Interviewer: The target is a cupin from Pseudomonadota: MSNTKDWAFSHDLATAAKWTPGLREIFEYRDLGIKDGTKGDYVAHLIRHNGKKTKDEVQQWHVHDCTFQLVYVLNGWATFEYAGQGQKTIRKGDCINQIPGIAHREIACSEDFEVFEIVAPANFKTRIVDAPQQQQAAE

The starting minibinder is: GDEEMRKKFLEFMNNDPSAKELRKQYKGFDYDLIWKKLDPKDKEELLKVIEEFIKASKKGDDKKPKKEIVEILQKPMSGEEI

In silico complex, binder last:
């Protein structure tokens, strides 16, 4: 991790927001300046549905090589499937501690779905994995 | 050049019969953006492995080159995905 004495203060203005396409066709990202300000120790961004329609899209199972990932829902809803936890539908105001290395996939989301996300480190890798062994949610 | 390689990649992902499972796996991804985010060495390697994959698919033994394709395609996903 970097030396915090090298970090920069920033105030990202919503009125000057820039939205860029993500790798998934339906999503776009607003960078919040945290990656640069923390020398890559953290990234924070908004991710939102851009209104494009796609047919029956279910994400492949994947993991993130991270040490921390927070997802907070700002609008709409999404349904994710998590290894060992089953399907979870998250809605505006909900927060997920997406623990490091948990295999997951998005099943569906609303056309107005938007989240605030923080991840450490900013350059985390995402790896597609095989579907996990059949495990029921704890209970 | 790059444009010729990009067209081969897009043709493979969108239309090649052997890519059926890869298309399902990467449905909803912007293939052109994936291409743009790959570095030049990975672009060359990807096309090489795609050609190996097509040959292997005709013989029913394509797990190794499929895994190699997936590994390369995952590189631009760094810092993305919920």

All structures and effects here are computed, and none has experimental confirmation.

Is the binder mutation p.Gln74Glu likely to gain or lose affinity?

Designer: Likely to gain, so this becomes the parent sequence. Binder residue 74 still rests against target Arg127 and adds a hydrogen bond to the target's Ile128 backbone. A negative charge beside arginine plausibly helps.

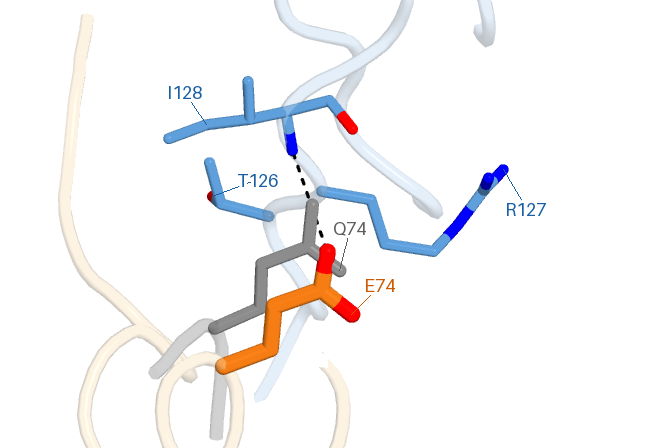
p.Gln74Glu near target Arg127 and Ile128, with the old side chain gray, the new one orange and target residues blue. Each close-up shows one of several predicted models, with close polar atoms joined by dashes; the discussion ignores those that don't recur across predictions.

Interviewer: For p.Glu80Asp + p.Glu81Gly, which way does binding move?

Designer: No change is predicted, and the parent sequence stays. Binder Asp80 hydrogen-bonds to target Tyr29 instead of Leu23 and Thr126. Glycine gives up a salt bridge to target Arg24, suggesting that bridge is dispensable.

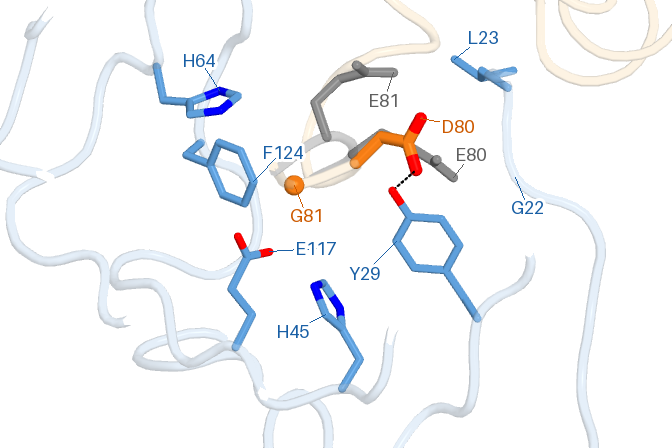
p.Glu80Asp + p.Glu81Gly with target Leu23 and Tyr29.

Interviewer: What does p.Asp30Ile + p.Glu74His + p.Glu80Pro do to the strength of the complex?

Designer: It greatly weakens the modelled complex. No reliable pose emerges. Proline lacks a backbone NH and might disrupt the bonding of binder residue 80 to target Leu23 and Thr126, but any of these mutations could be responsible.

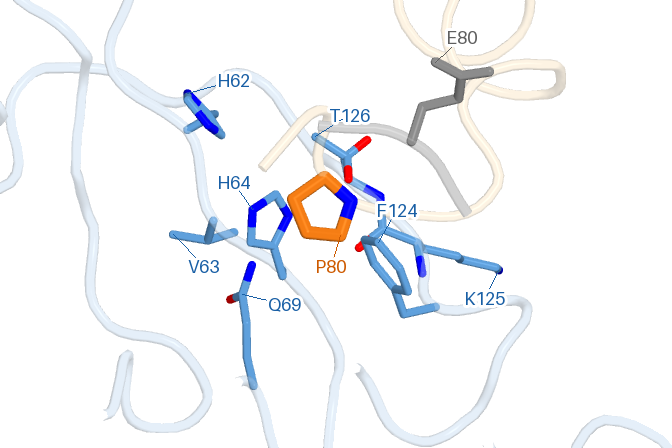
p.Glu80Pro, overlaid on the earlier pose, with target Phe124 and Thr126.

Interviewer: Does p.Gly79Leu weaken or strengthen the binder's grip?

Designer: It weakens the predicted grip. Leucine touches target Val43, Ala122 and Phe124, but glycine's backbone bond to that phenylalanine disappears. The added packing apparently cannot compensate.

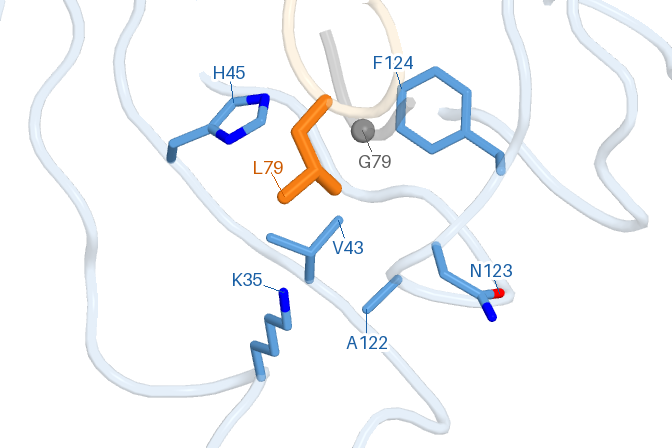
p.Gly79Leu with target Val43, Ala122 and Phe124.

Interviewer: Is p.Met77Phe likely to gain or lose affinity?

Designer: Likely neither, so it is not kept. The ring reaches beyond target Leu23 to Thr126 and Ile128, while binder Ser78 loses its hydrogen bonds to the target backbone. These changes may cancel.

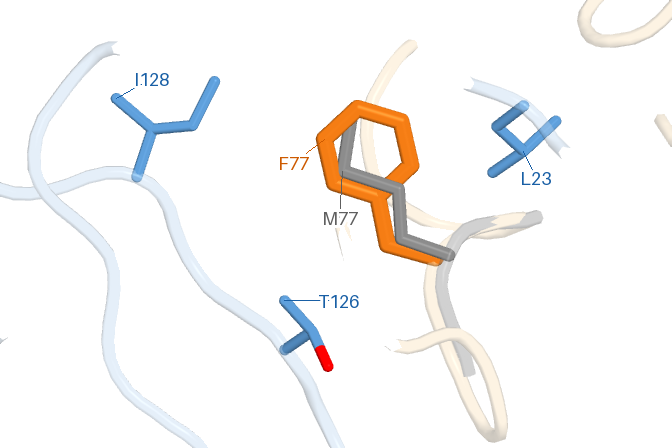
p.Met77Phe with target Leu23, Thr126 and Ile128.

Interviewer: Which direction does binding take with p.Gly28Leu + p.Phe29Tyr + p.Glu81Ile?

Designer: Sharply downward, as modelled. In the parent sequence, Gly28 pairs backbones with target Glu25, and binder Phe29 lies against target Leu23, Arg24 and Ile128. This design cannot be placed reliably, so contacts cannot identify the cause.

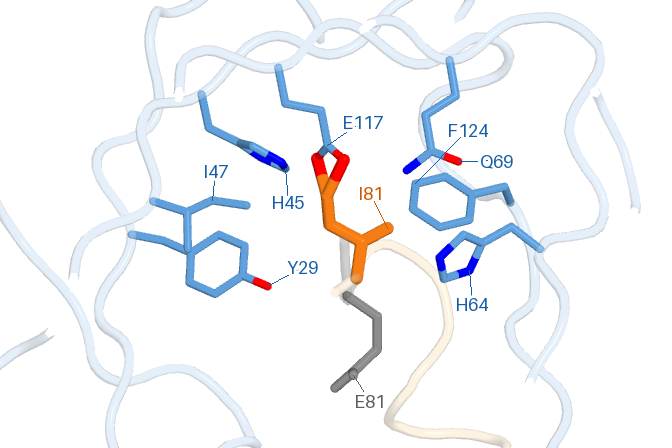
p.Glu81Ile with target Tyr29, His64 and Phe124.

Interviewer: How does p.Glu80Gln affect the strength of the complex?

Designer: Nothing notable is predicted, and the parent sequence stays. Glutamine preserves the hydrogen bonds to target Leu23 and Thr126, so the charge seems unnecessary here.

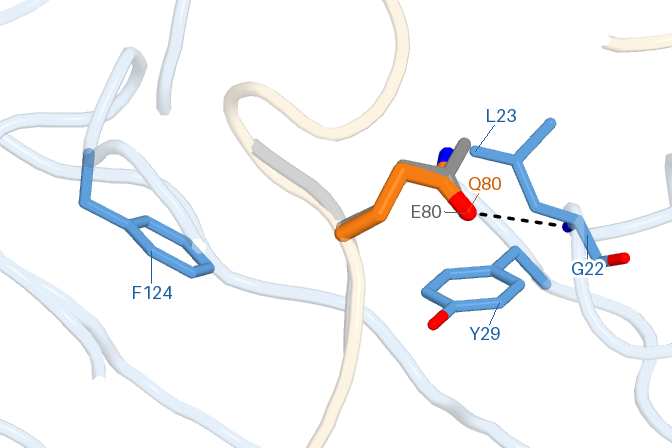
p.Glu80Gln with target Leu23 and Tyr29.

Interviewer: Does p.Tyr26Glu + p.Glu81Asp loosen or tighten the grip?

Designer: It is expected to loosen it. Aspartate keeps the salt bridge to target Arg24 but no longer reaches His64 or Thr126. Binder residues 26 and 29 both leave target Ile128, so lost hydrophobic cover may contribute.

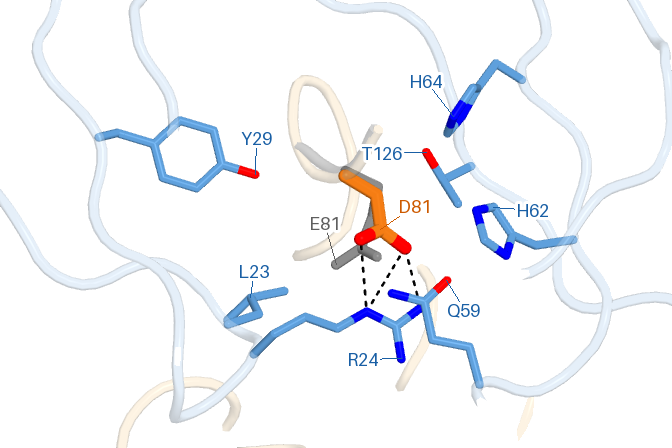
p.Glu81Asp with target Arg24, His64 and Thr126.

Interviewer: Is affinity likely to rise or fall with p.Ile34Leu + p.Ile82Tyr?

Designer: Likely to fall. Binder Ile82 fills a pocket of target Ile47, Val71, Phe80 and Val115, its backbone bonding to nearby histidines. Tyrosine sits instead against target Arg24 and Thr126, perhaps too bulky to fit, although its effect is not isolated.

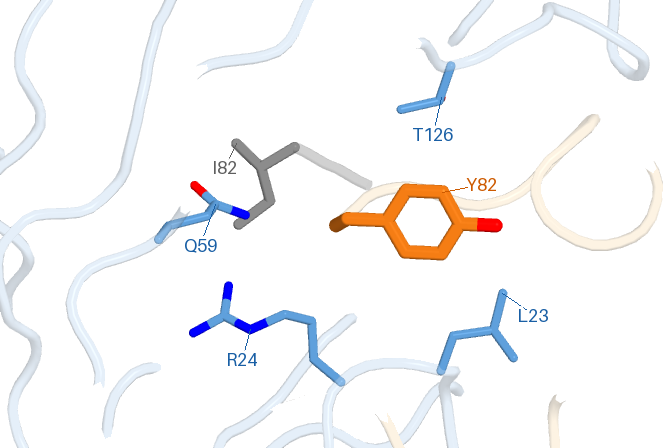
p.Ile82Tyr with target Arg24 and Thr126, the old binder overlaid on the new pose.

Interviewer: Which way does p.Asp30Glu + p.Leu33Ala + p.Glu81Tyr shift binding?

Designer: Downward, by prediction. Binder Glu30 gains a salt bridge to target Lys52 but approaches the like-charged target Glu25. Alanine loses target Pro21, and tyrosine forfeits the salt bridge to target Arg24. Each could contribute.

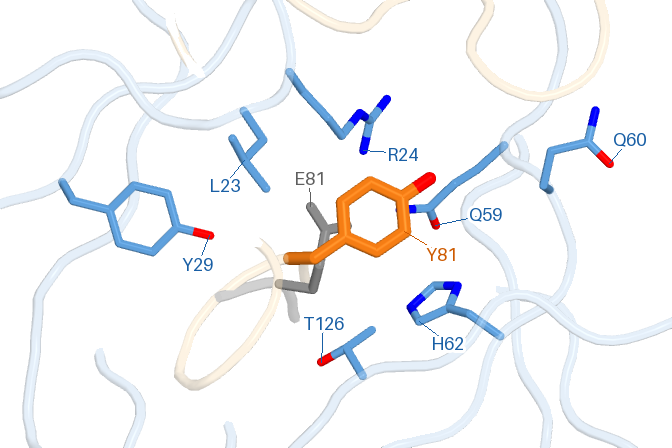
p.Glu81Tyr with target Arg24, Gln59 and His62.

Interviewer: What does p.Gln25Leu + p.Ser78Asn + p.Glu81Gly do to the complex?

Designer: It is predicted to strengthen it, and all three mutations enter the parent sequence. Leucine lies against target Gln60 and Ile128, asparagine trades serine's hydrogen bonds for contact with target Lys125, and glycine retains the backbone bond to target Tyr29. None can be credited alone.

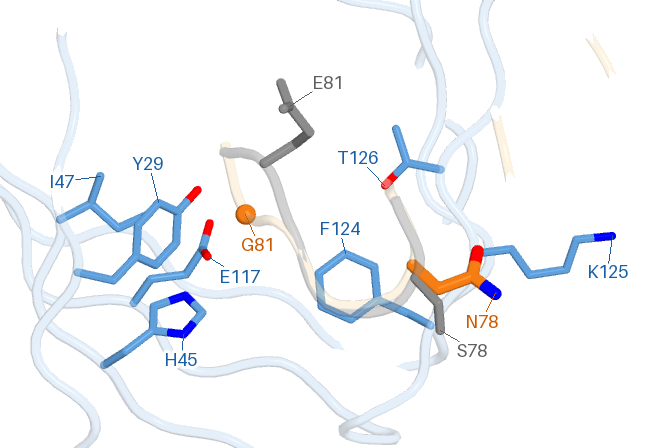
p.Ser78Asn + p.Glu81Gly with target Tyr29 and Lys125.

Interviewer: Does p.Asp30Asn + p.Pro76Ala + p.Met77Phe weaken or strengthen the grip?

Designer: It strengthens the computed grip and becomes the parent sequence. Binder Glu80 regains its backbone bond to target Thr126, but the mutated residues keep the same partners, so contacts explain little. Phenylalanine alone is neutral in the earlier background.

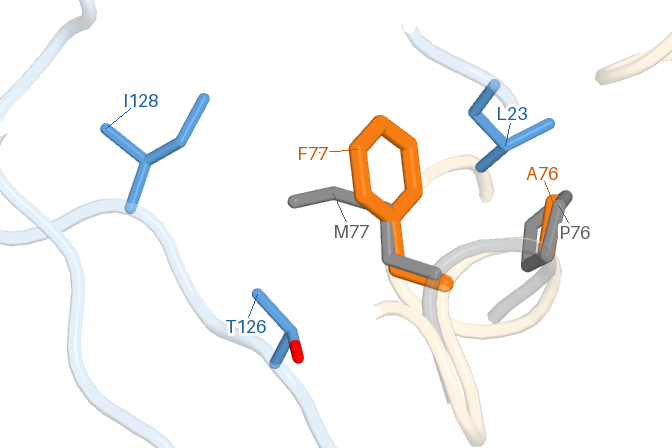
p.Pro76Ala + p.Met77Phe with target Leu23 and Thr126.

Interviewer: Is p.Phe29Leu + p.Gly79Asn + p.Gly81Ser likely to gain or lose affinity?

Designer: Likely to lose a great deal. These positions keep their contacts, and serine even adds a hydrogen bond to target Glu117, though some packing on target Pro21, Leu23 and Tyr29 disappears elsewhere. The size of the loss is unexplained; replacing the glycines may strain the binder's tail.

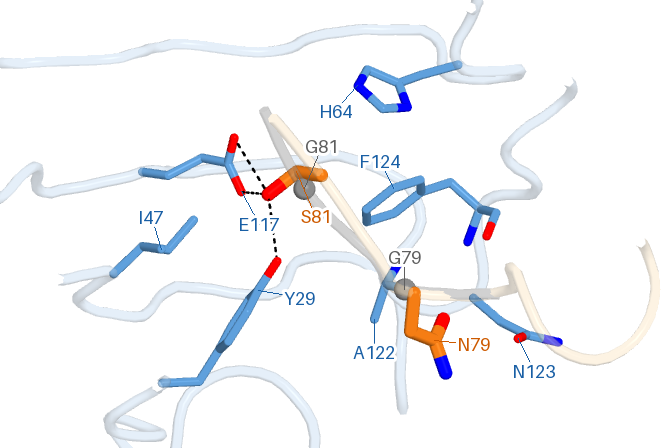
p.Gly79Asn + p.Gly81Ser with target Tyr29, Glu117 and Phe124.

Interviewer: In which direction does p.Phe77Val + p.Glu80Gln move binding?

Designer: Steeply downward, in the prediction. Valine no longer reaches target Thr126, and binder residue 80 loses its hydrogen bonds to target Leu23, Tyr29 and Thr126. Since glutamine alone is tolerated earlier, valine or the changed background may be responsible.

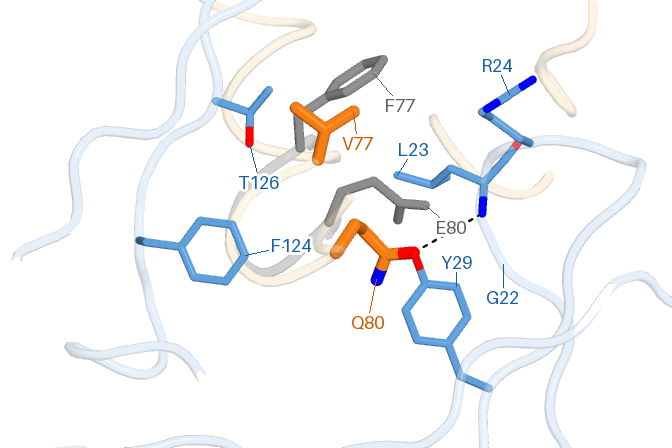
p.Phe77Val + p.Glu80Gln with target Leu23, Tyr29 and Thr126.

Interviewer: What happens to the strength of the complex with p.Lys24Glu + p.Glu80Asp + p.Gly81Arg?

Designer: It is expected to drop. Aspartate keeps glutamate's contacts, and arginine adds a hydrogen bond to target Gln59. However, binder residue 24 loses its backbone bond to target Gln60, and binder Leu25 leaves target Ile128, possibly outweighing the gains.

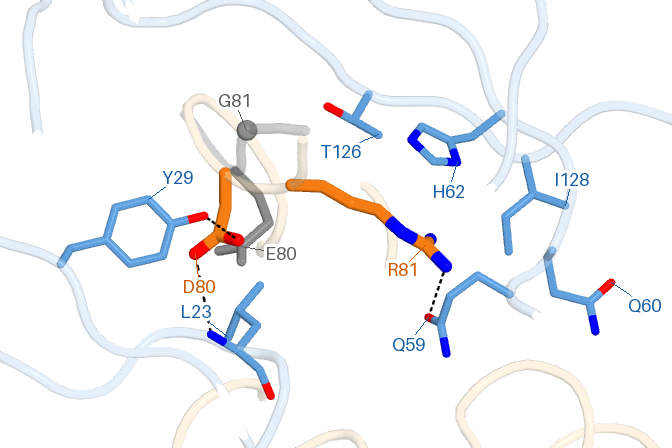
p.Glu80Asp + p.Gly81Arg with target Tyr29, Gln59 and His62.

Interviewer: Does p.Ile34Leu + p.Ala76Asp + p.Glu80Leu loosen or tighten the grip?

Designer: It greatly loosens the modelled grip. Both leucines touch target Leu23, and aspartate finds no lasting partner. Binder residue 80 loses its hydrogen bonds, a plausible cause given that leucine's side chain cannot form any.

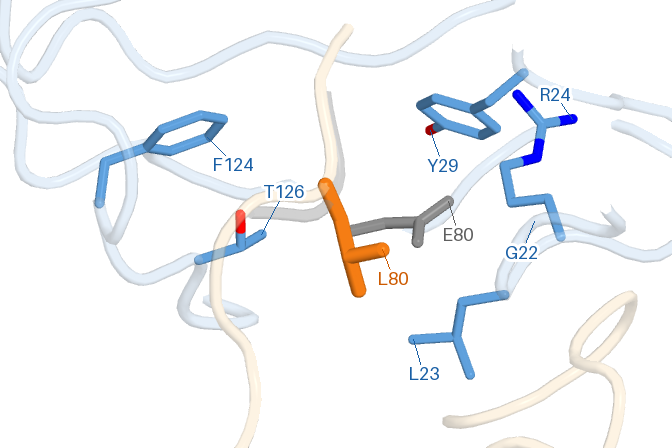
p.Glu80Leu with target Leu23, Tyr29 and Thr126.

Interviewer: Is p.Lys27Pro + p.Asn78Ile likely to gain or lose affinity?

Designer: Likely to gain, and both join the parent sequence. Proline keeps contact with target Glu57 and adds a backbone bond to target Gln59, perhaps by stiffening the binder loop. Isoleucine settles against target Asn123, which its predecessor only grazes. Either could help.

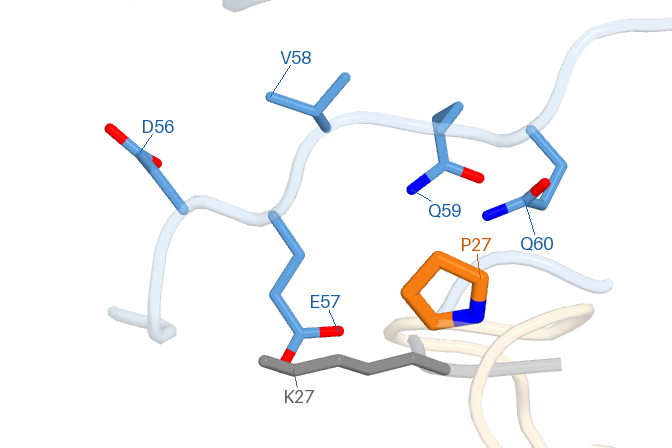
p.Lys27Pro with target Glu57 and Gln59.

Interviewer: For p.Leu25Ser + p.Gly81Val, which way does binding go?

Designer: Downward, by prediction. Serine largely withdraws from target Gln60, and binder Tyr26 leaves target Ile128. Valine adds contact with target Tyr29, His64 and Phe124, but may crowd the tail.

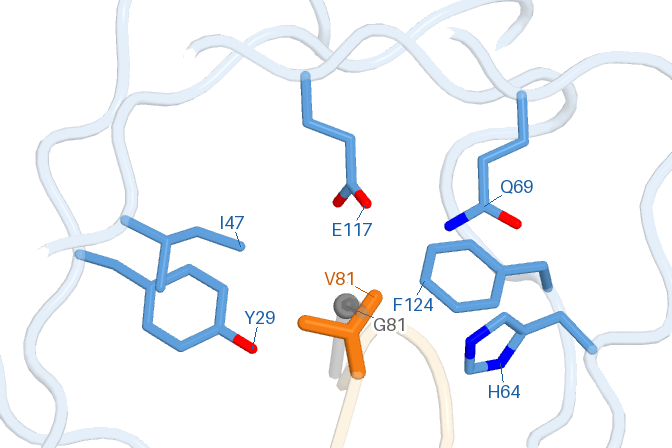
p.Gly81Val with target Tyr29, His64 and Phe124.

Interviewer: Which design is best overall?

Designer: The one carrying p.Gln25Leu + p.Lys27Pro + p.Asp30Asn + p.Gln74Glu + p.Pro76Ala + p.Met77Phe + p.Ser78Ile + p.Glu81Gly. It is predicted to bind far better than the start, with a confidently modelled interface.

Its sequence is: GDEEMRKKFLEFMNNDPSAKELRKLYPGFNYDLIWKKLDPKDKEELLKVIEEFIKASKKGDDKKPKKEIVEILEKAFIGEGI

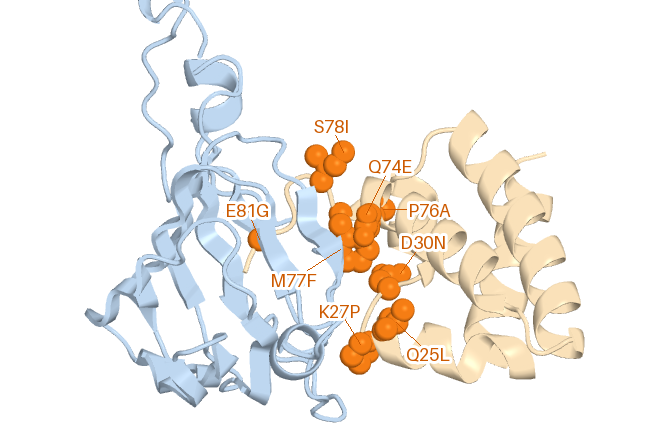
The final complex, with the target pale blue, the binder pale orange and side chains that differ from the start as orange spheres.

Interviewer: What does this target want from a binder?

Designer: The predictions favor a tail ending in an aliphatic residue, Ile82, nestled among target Phe27, Ile47, Val71 and Phe80, with its backbone bonded to target His62, His104 and Glu117. They favor glycines at binder positions 79 and 81, whose backbones bond to target Phe124 and Tyr29, and a hydrogen-bonding side chain such as glutamate between them.

Outside the pocket, the preferred design surrounds target Leu23 with the binder's hydrophobic Phe29, Leu33, Ile34 and Phe77. It places binder Glu74 beside target Arg127, binder Tyr26 over target Ile128, and binder Leu25 and Pro27 along the target loop from Glu57 to Gln60.

The predictions disfavor leucine at binder position 79. More tentatively, because these mutations come in combinations, they disfavor tyrosine at 82, leucine or proline at 80, replacing glycine at 81, and trimming the packing side chains at 25, 26, 33 or 77.